Engineer: The target is arsenate reductase from a Thorarchaeota archaeon.

Target sequence: MKRILFVCTKNAARSQIAEGLLKLLGKAEYEVSSAGLEEAPEVHPLAITVLRERGFDSSGMYSKKIDEELLKQEFDLVVTVCDHAKDNCPLFPKAKKTIHWSVRDPAKKKGTYYELLEAFRKIRRELEKQIKSDIIDRL

Starting minibinder: DEEDWEWLIRELMKEDRPAGELFRELFRKEGRRAFLRAFRYYAWDNPLHRRVARKFRRRLKKRR

Predicted structure:
């Protein structure tokens, strides 16, 4: 079983969607976690929505901050999913590999509810492609 | 009489009309729980939404 960590700033949208998608797509082959440089008060509701559209059970989703216990863990792969996290993520000394995806924050999309929802759907599609290419096909 | 989510949307409309309209649609399409999650999420680093949150806390205090 390979251990994967997704990191973003708030652990409330992009890294949560990535975690849920890999749990769905990788089934039991991966132990998947996510965390942020900061802890948001809530997971964004549309991150929950777009995962539920794919059949993900969202009941356990919550924002987590990187802590000392997480830094001590061995990871096969750590993925930063936003540029701020790439630049500010602490070193994971027991990570075998670290990669970066530059994924736009969908929560900053201005417009109607549907435009915001579509921004989240677009990010879900982008993350799915990256997961398949860089994790499932490579690890 | 007025439910808390109705009051919050109305106050958001006063401070940030596009956000108030978005949050009303979010409630209609995703429900009360999703609305409250969104409100807490965006108030975290949005001064206008934080102002509405402060008003809401004062409103709750007056009920008691």
């Amino acid at each position: 079983m390979k251990r994967i960590l997704f990191v973003c700033t708030k652990n409330a949208a992009r890294s949560q969607i990535a975690e849920g998608l890999l749990k769905l797509l990788g089934k039991a082959e991966y132990e998947v976690s996510s965390a942020g440089l900061e802890e948001a008060p809530e997971v964004h509701p549309l991150a929950i929505t777009v995962l539920r559209e794919r059949g993900f059970d969202s009941s356990g989703m919550y924002s987590k901050k990187i802590d000392e216990e997480l830094l001590k863990q061995e990871f096969d792969l750590v993925v930063t999913v936003c540029d701020h996290a790439k630049d500010n993520c602490p070193l994971f000394p027991k990570a075998k590999k670290t990669i970066h995806w530059s994924v736009r924050d969908p929560a900053k999309k201005k417009g109607t509810y549907y435009e915001l929802l579509e921004a989240f759907r677009k990010i879900r599609r982008e993350l799915e492609k990256q997961i398949k290419s860089d994790i499932i096909d490579r690890l | 009489d007025e439910e808390d989510w109705e009051w919050l949307i109305r106050e958001l409309m006063k401070e940030d009309r596009p956000a108030g309209e978005l949050f009303r649609e979010l409630f209609r399409k995703e429900g009360r729980r999703a609305f409250l999650r969104a409100f807490r999420y965006y108030a975290w680093d949005n001064p206008l939404h934080r102002r509405v949150a402060r008003k809401f806390r004062r409103r709750l205090k007056k009920r008691r």

Analyst: All the structures and binding outcomes here are computed, and none has been checked by experiment.

Engineer: Is the E25G/R40H mutant predicted to bind more tightly or more loosely than the starting design?

Analyst: More loosely. In the binder's second helix, E25 rests against target Y113, which glycine hardly reaches. In its third helix, R40 forms a salt bridge with target E42, whereas the mostly uncharged histidine lies against target P41 instead. Losing the charge pair is a plausible cause, though either mutation could contribute. The starting design remains the parent.

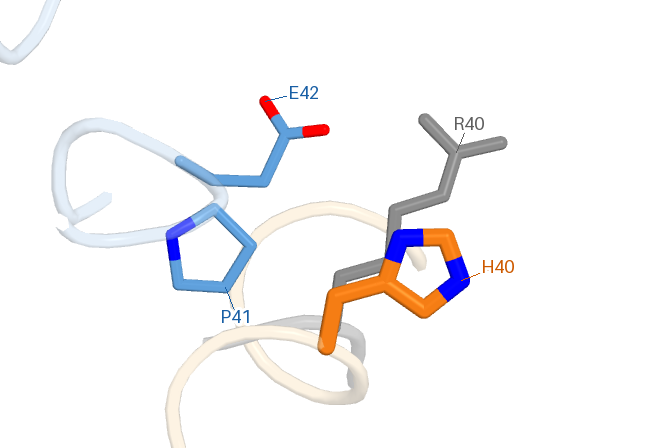
R40H near target P41 and E42, with the old side chain in gray, the new one in orange and target residues in blue. In every panel, a dashed line is a polar contact in that particular model; the description keeps to bonds found in a majority of the models.

Engineer: Do the predictions class L26F/R37P as affinity-enhancing, affinity-reducing or neutral?

Analyst: Strongly affinity-reducing. In the second helix, phenylalanine keeps L26's contact with target Y113 and also reaches target P45 and L46. In the third, R37 lies along target P45 and I48 and forms a salt bridge with E42, while proline merely touches E42. Proline also lacks the backbone NH a helix needs, so I suspect it most, but the pair can't be separated.

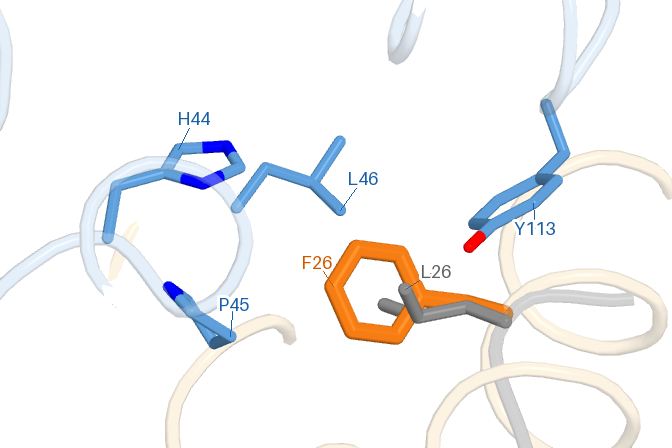
L26F beside target P45, L46 and Y113.

Engineer: Is R40Q/Y42R expected to be deleterious to binding?

Analyst: Yes, severely, and the mutant has no reliable placement on the target. Glutamine gives up the charge that pairs binder R40 with target E42. Binder Y42, also in the third helix, sits against target H44 and A107, hydrogen bonding to the histidine and to the alanine's backbone. A flexible arginine probably can't reproduce that fit, although both losses may matter.

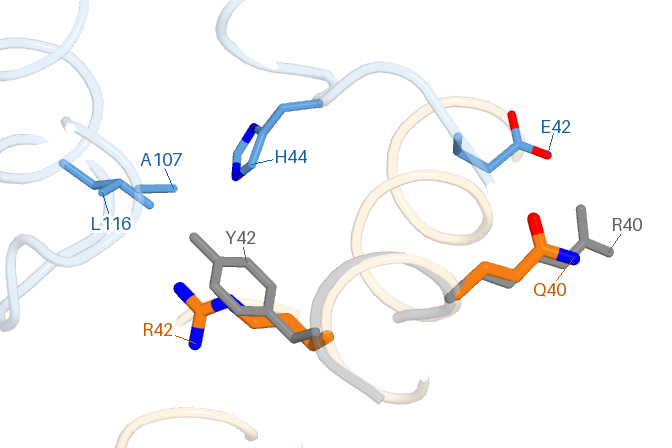
R40Q and Y42R with target E42, H44, A107 and L116.

Engineer: Should I expect Y41N to leave binding intact or change it?

Analyst: Expect a large change for the worse, with no dependable model of the complex. Binder Y41 extends from the third helix to meet target A12, H44 and A107. Asparagine is shorter and more polar, and likely can't cover those small methyl groups and the histidine ring. As a single mutation, it points directly to this tyrosine's importance.

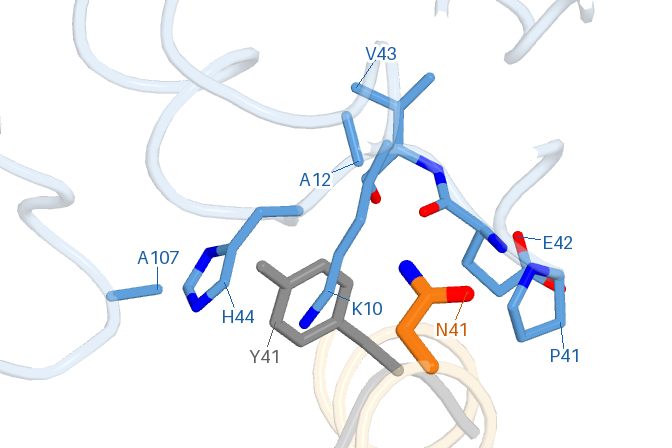
Y41N laid onto the parent's pose, near target A12, H44 and A107.

Engineer: After E25G/K29E, does the modelled binder hold the target more or less avidly?

Analyst: More avidly, it seems, so this becomes the parent. Binder K29, in the second helix, touches only target Y113. Glutamate keeps that contact and adds target Y114, with a hydrogen bond that suits a carboxylate. Meanwhile G25 only grazes Y113, and binder R37 slips off target I48. The new bond is an attractive explanation, but E25G appears in both a better and a worse mutant, and its own effect is unknown.

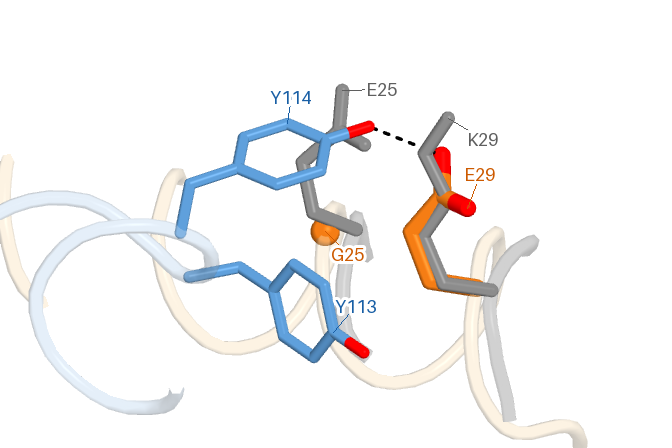
E25G and K29E beside target Y113 and Y114.

Engineer: Would you rate E30R/R37N as positive, negative or null for predicted affinity?

Analyst: Strongly negative, most likely, and the binder settles in a different pose. In the parent, second-helix E30 lies against target L46 and hydrogen bonds to target T49 and Y113. Arginine instead pairs with target E42 and bonds to the backbone of target M61. Asparagine at binder position 37 loses the salt bridge to E42 and only brushes it and P41. The new bonds apparently don't make up for the old arrangement.

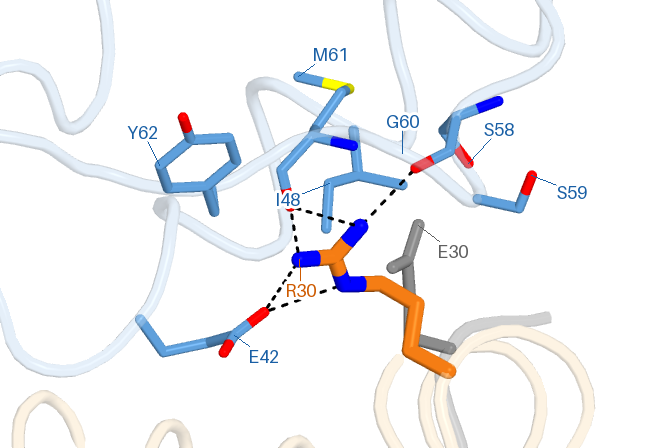
E30R near target E42 and M61, with the old binder laid onto the new pose.

Engineer: Relative to the parent, is E29D/R37Y a tighter or a looser binder in the predictions?

Analyst: Much looser, with no trustworthy pose. Aspartate keeps binder E29's charge but is one carbon shorter, so it may fall short of target Y114. Tyrosine replaces binder R37 with a bulky ring that can't form a salt bridge to target E42. Either could be responsible.

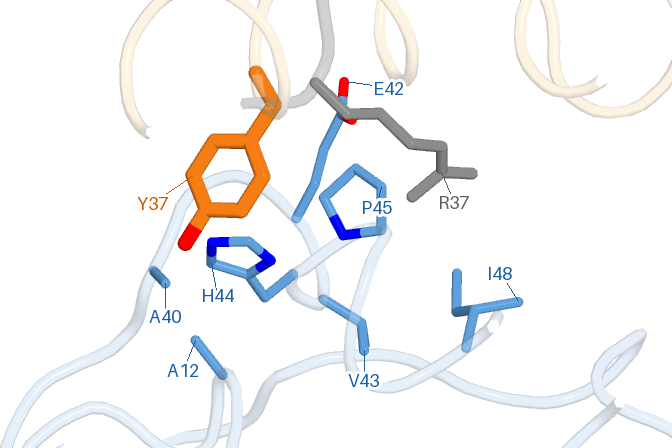
R37Y near target E42, H44, P45 and I48.

Engineer: Is E30T computed to enhance affinity, reduce it or make no difference?

Analyst: It greatly reduces predicted affinity, leaving the binder's position uncertain. Binder E30 has the length to lie along target L46 while its carboxylate accepts hydrogen bonds from target T49 and Y113. Threonine can hydrogen bond too, but it is short, branched and less comfortable in a helix. Reach and the right bonding geometry both seem necessary here.

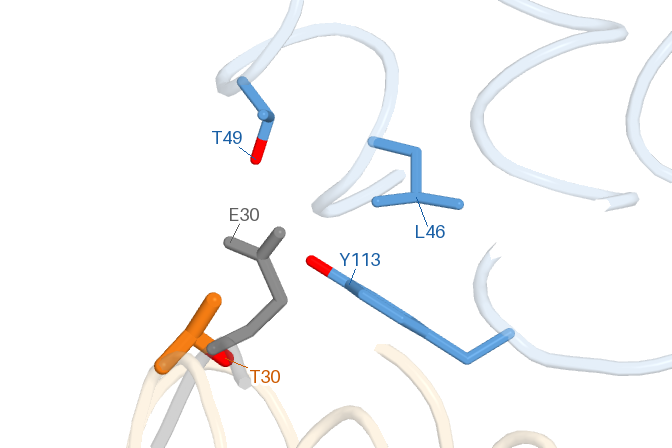
E30T with target L46, T49 and Y113.

Engineer: Does R40K harm predicted binding?

Analyst: No, it is about neutral, and the parent keeps arginine. Lysine at binder position 40 makes the same contact and salt bridge with target E42. A long, positive side chain appears sufficient, which fits the poorer results for the pairs containing histidine or glutamine here.

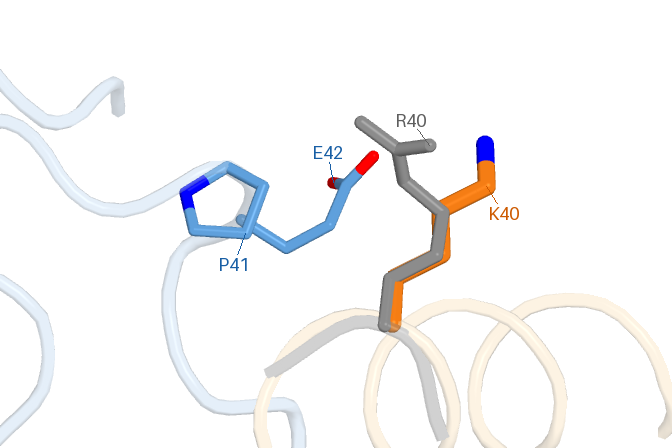
R40K beside target P41 and E42.

Engineer: Would you expect E29F to preserve binding or alter it?

Analyst: Alter it, very much for the worse by prediction. Phenylalanine still touches target Y113 and Y114, and binder R37 regains target I48, but the hydrogen bond from binder position 29 to Y114 disappears. An aromatic ring might look natural beside tyrosines, yet this result suggests that the polar partner is worth more than the packing.

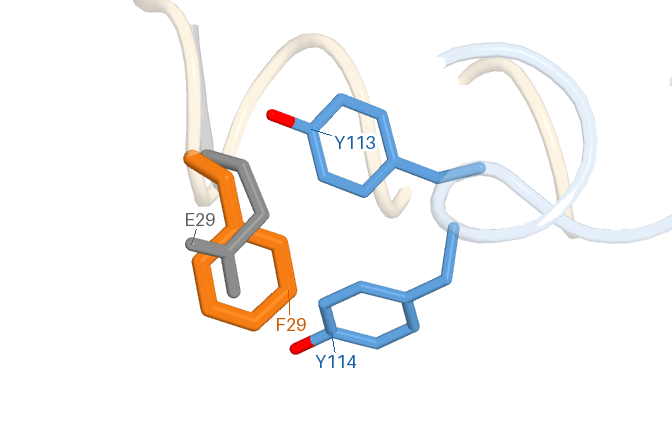
E29F beside target Y113 and Y114.

Engineer: With L8V, is the binder predicted to bind more or less avidly?

Analyst: More avidly, apparently, and L8V is carried forward into the parent. The position is in the binder's first helix, where neither leucine nor valine makes steady contact with the target. Elsewhere, binder R37 recovers target I48 and binder Y41 gains target A40, while binder Y42 loses its packing against target A107. The smaller side chain may adjust how the helices sit together, but the contacts don't clearly explain the gain.

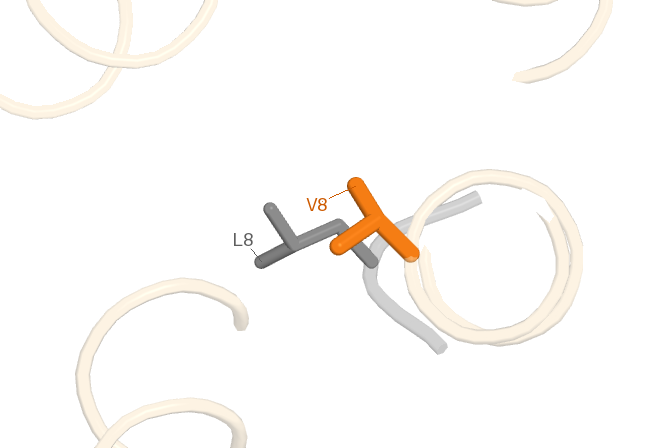
L8V, with no target residue close enough to be drawn.

Engineer: How does W44D rate for modelled affinity: positive, negative or null?

Analyst: Very negative, most likely, and no convincing complex emerges. Binder W44, in the third helix, spreads its broad ring over target loop residues K10, A40 and P41. Aspartate could in principle pair with the lysine, but it offers little surface for the alanine and proline. The nearby target E38 and E39 might also repel it.

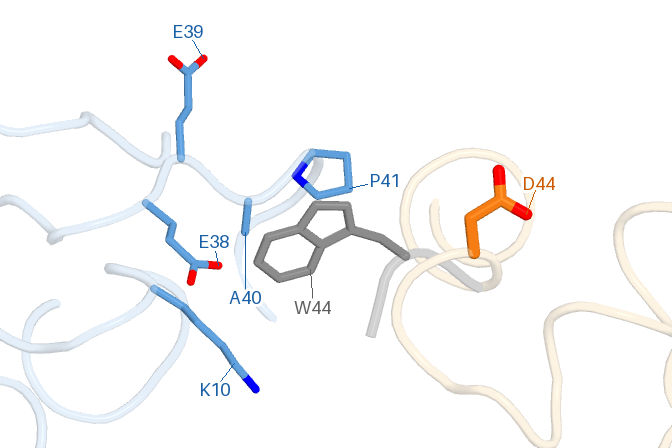
W44D laid onto the parent's pose, near target K10, E38, E39, A40 and P41.

Engineer: Does Y42D come out as a tighter or a looser binder than the parent?

Analyst: Far looser in the predictions, without a well-defined pose. Binder Y42 holds its ring against target H44 and hydrogen bonds to both H44 and the backbone of target A107. Aspartate has neither the ring nor the reach, and normally can't donate a hydrogen bond. This single mutation also suggests that losing the tyrosine could have been enough to undo R40Q/Y42R.

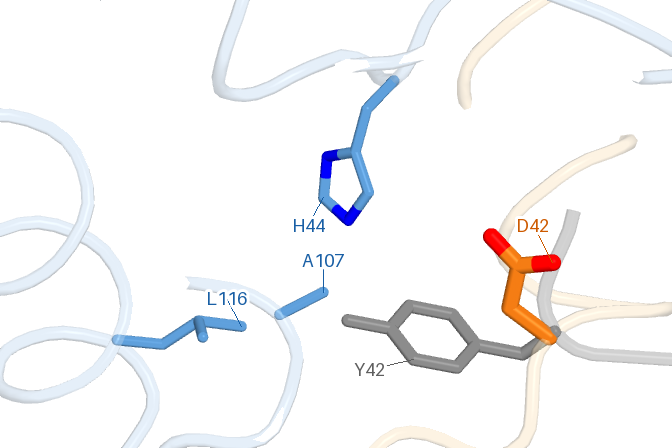
Y42D with target H44, A107 and L116.

Engineer: Which predicted category fits L22A/A34W: affinity-enhancing, affinity-reducing or neutral?

Analyst: Affinity-reducing, by a wide margin. Second-helix L22 nestles against target Y113 and L116, whereas alanine only skims target G111, T112 and Y113. In the third helix, tryptophan extends A34's contact with target P45 to target I48 and R52. However, binder L26 and E30 both lose their packing on target L46, and E30 also loses its packing on T49. The large ring may push the binder away, the smaller residue may weaken its hold, or both.

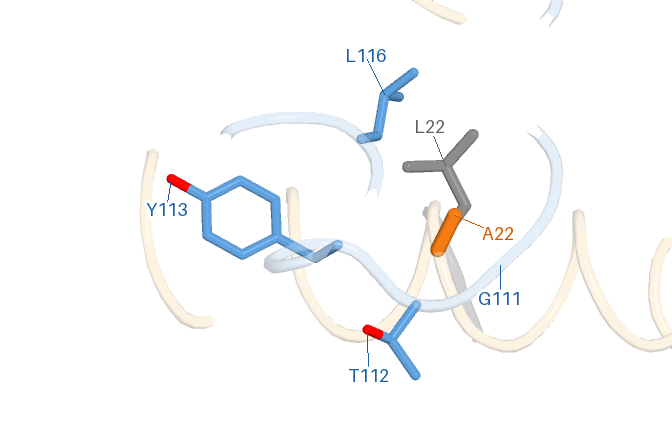
L22A near target G111, T112, Y113 and L116.

Engineer: Is R37K predicted to be deleterious?

Analyst: No, it is roughly neutral, and the parent is unchanged. Lysine at binder position 37 still lies along target E42 and P45, but loses the I48 contact and the salt bridge to E42. That particular bridge therefore seems dispensable. A long, flexible, positive side chain may be what counts, though proline, asparagine and tyrosine appear here only alongside other mutations.

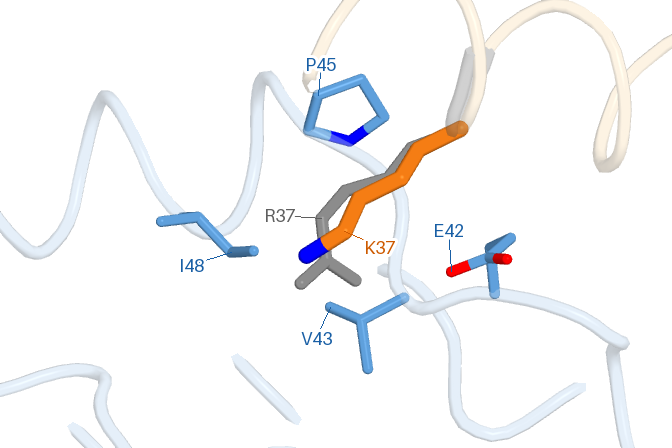
R37K beside target E42, P45 and I48.

Engineer: Should I expect binding to stay the same with L26K/E29Q, or to shift?

Analyst: Expect it to shift sharply for the worse, with no credible docking. In the parent, binder L26 sits against target L46 and Y113, so lysine brings a charge to a largely hydrophobic patch. Glutamine matches binder E29 in length but is uncharged, and may bond less well to target Y114. I suspect the lysine, but neither mutation is isolated.

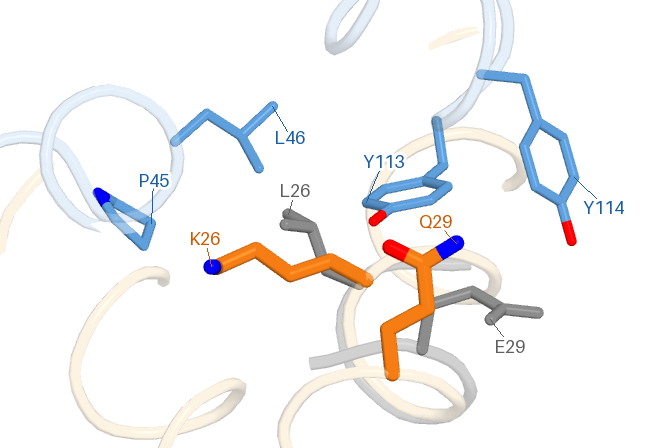
L26K and E29Q laid onto the parent's pose, near target P45, L46, Y113 and Y114.

Engineer: After E29V/Y41H, is modelled binding more or less avid?

Analyst: Much less avid, it seems, and again the pose is unresolved. Valine at binder position 29 can't make the hydrogen bond to target Y114. Binder Y41 now spans target K10, A12, A40, H44 and A107, and histidine's smaller, more polar ring probably covers that site poorly. Both positions are sensitive in single mutants, so the blame can't be assigned to one.

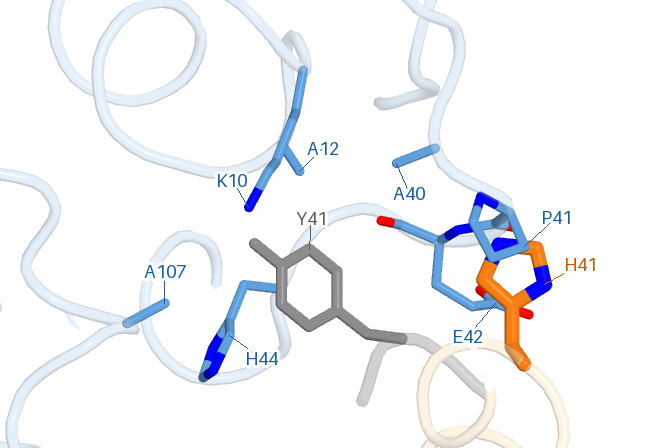
Y41H laid onto the parent's pose, near target K10, A12, A40, H44 and A107.

Engineer: Which design is best overall?

Analyst: The L8V/E25G/K29E mutant. Its predicted binding is far better than the starting design's, and its interface is modelled with confidence.

Final sequence: DEEDWEWVIRELMKEDRPAGELFRGLFREEGRRAFLRAFRYYAWDNPLHRRVARKFRRRLKKRR

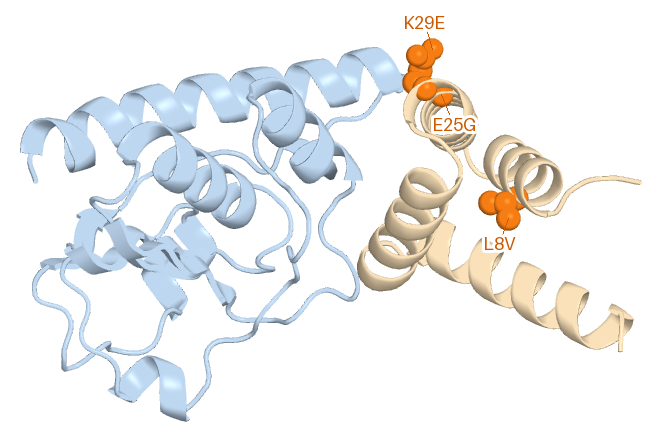
The whole final complex, with the target in pale blue, the binder in pale orange and side chains that differ from the start as orange spheres.

Engineer: What does this target want from a binder?

Analyst: The predictions favor large aromatic side chains on the binder's third helix: Y41 against target A12, H44 and A107, Y42 bonding to H44 and the A107 backbone, and W44 over target K10, A40 and P41. On the second helix, they favor glutamates with enough reach for E29 to bond to target Y114 and E30 to target T49 and Y113.

Around these, the best design has binder L22 and L26 on the hydrophobic patch of target L46, Y113 and L116, and small A34 and A38 against target P45. Arginine or lysine serves at binder positions 37 and 40, facing target E42, while binder D45 pairs with target K10 and K108. Those leucines and A34 change only in double mutants, and A38 and D45 are untested. Away from the interface, valine is favored over leucine at binder position 8.

The predictions argue against swapping the aromatic residues for small polar ones, shortening E30, or trading E29's hydrogen bond for a hydrophobic ring. Extra contacts from a bulkier side chain are no sign of improvement if the established ones are lost.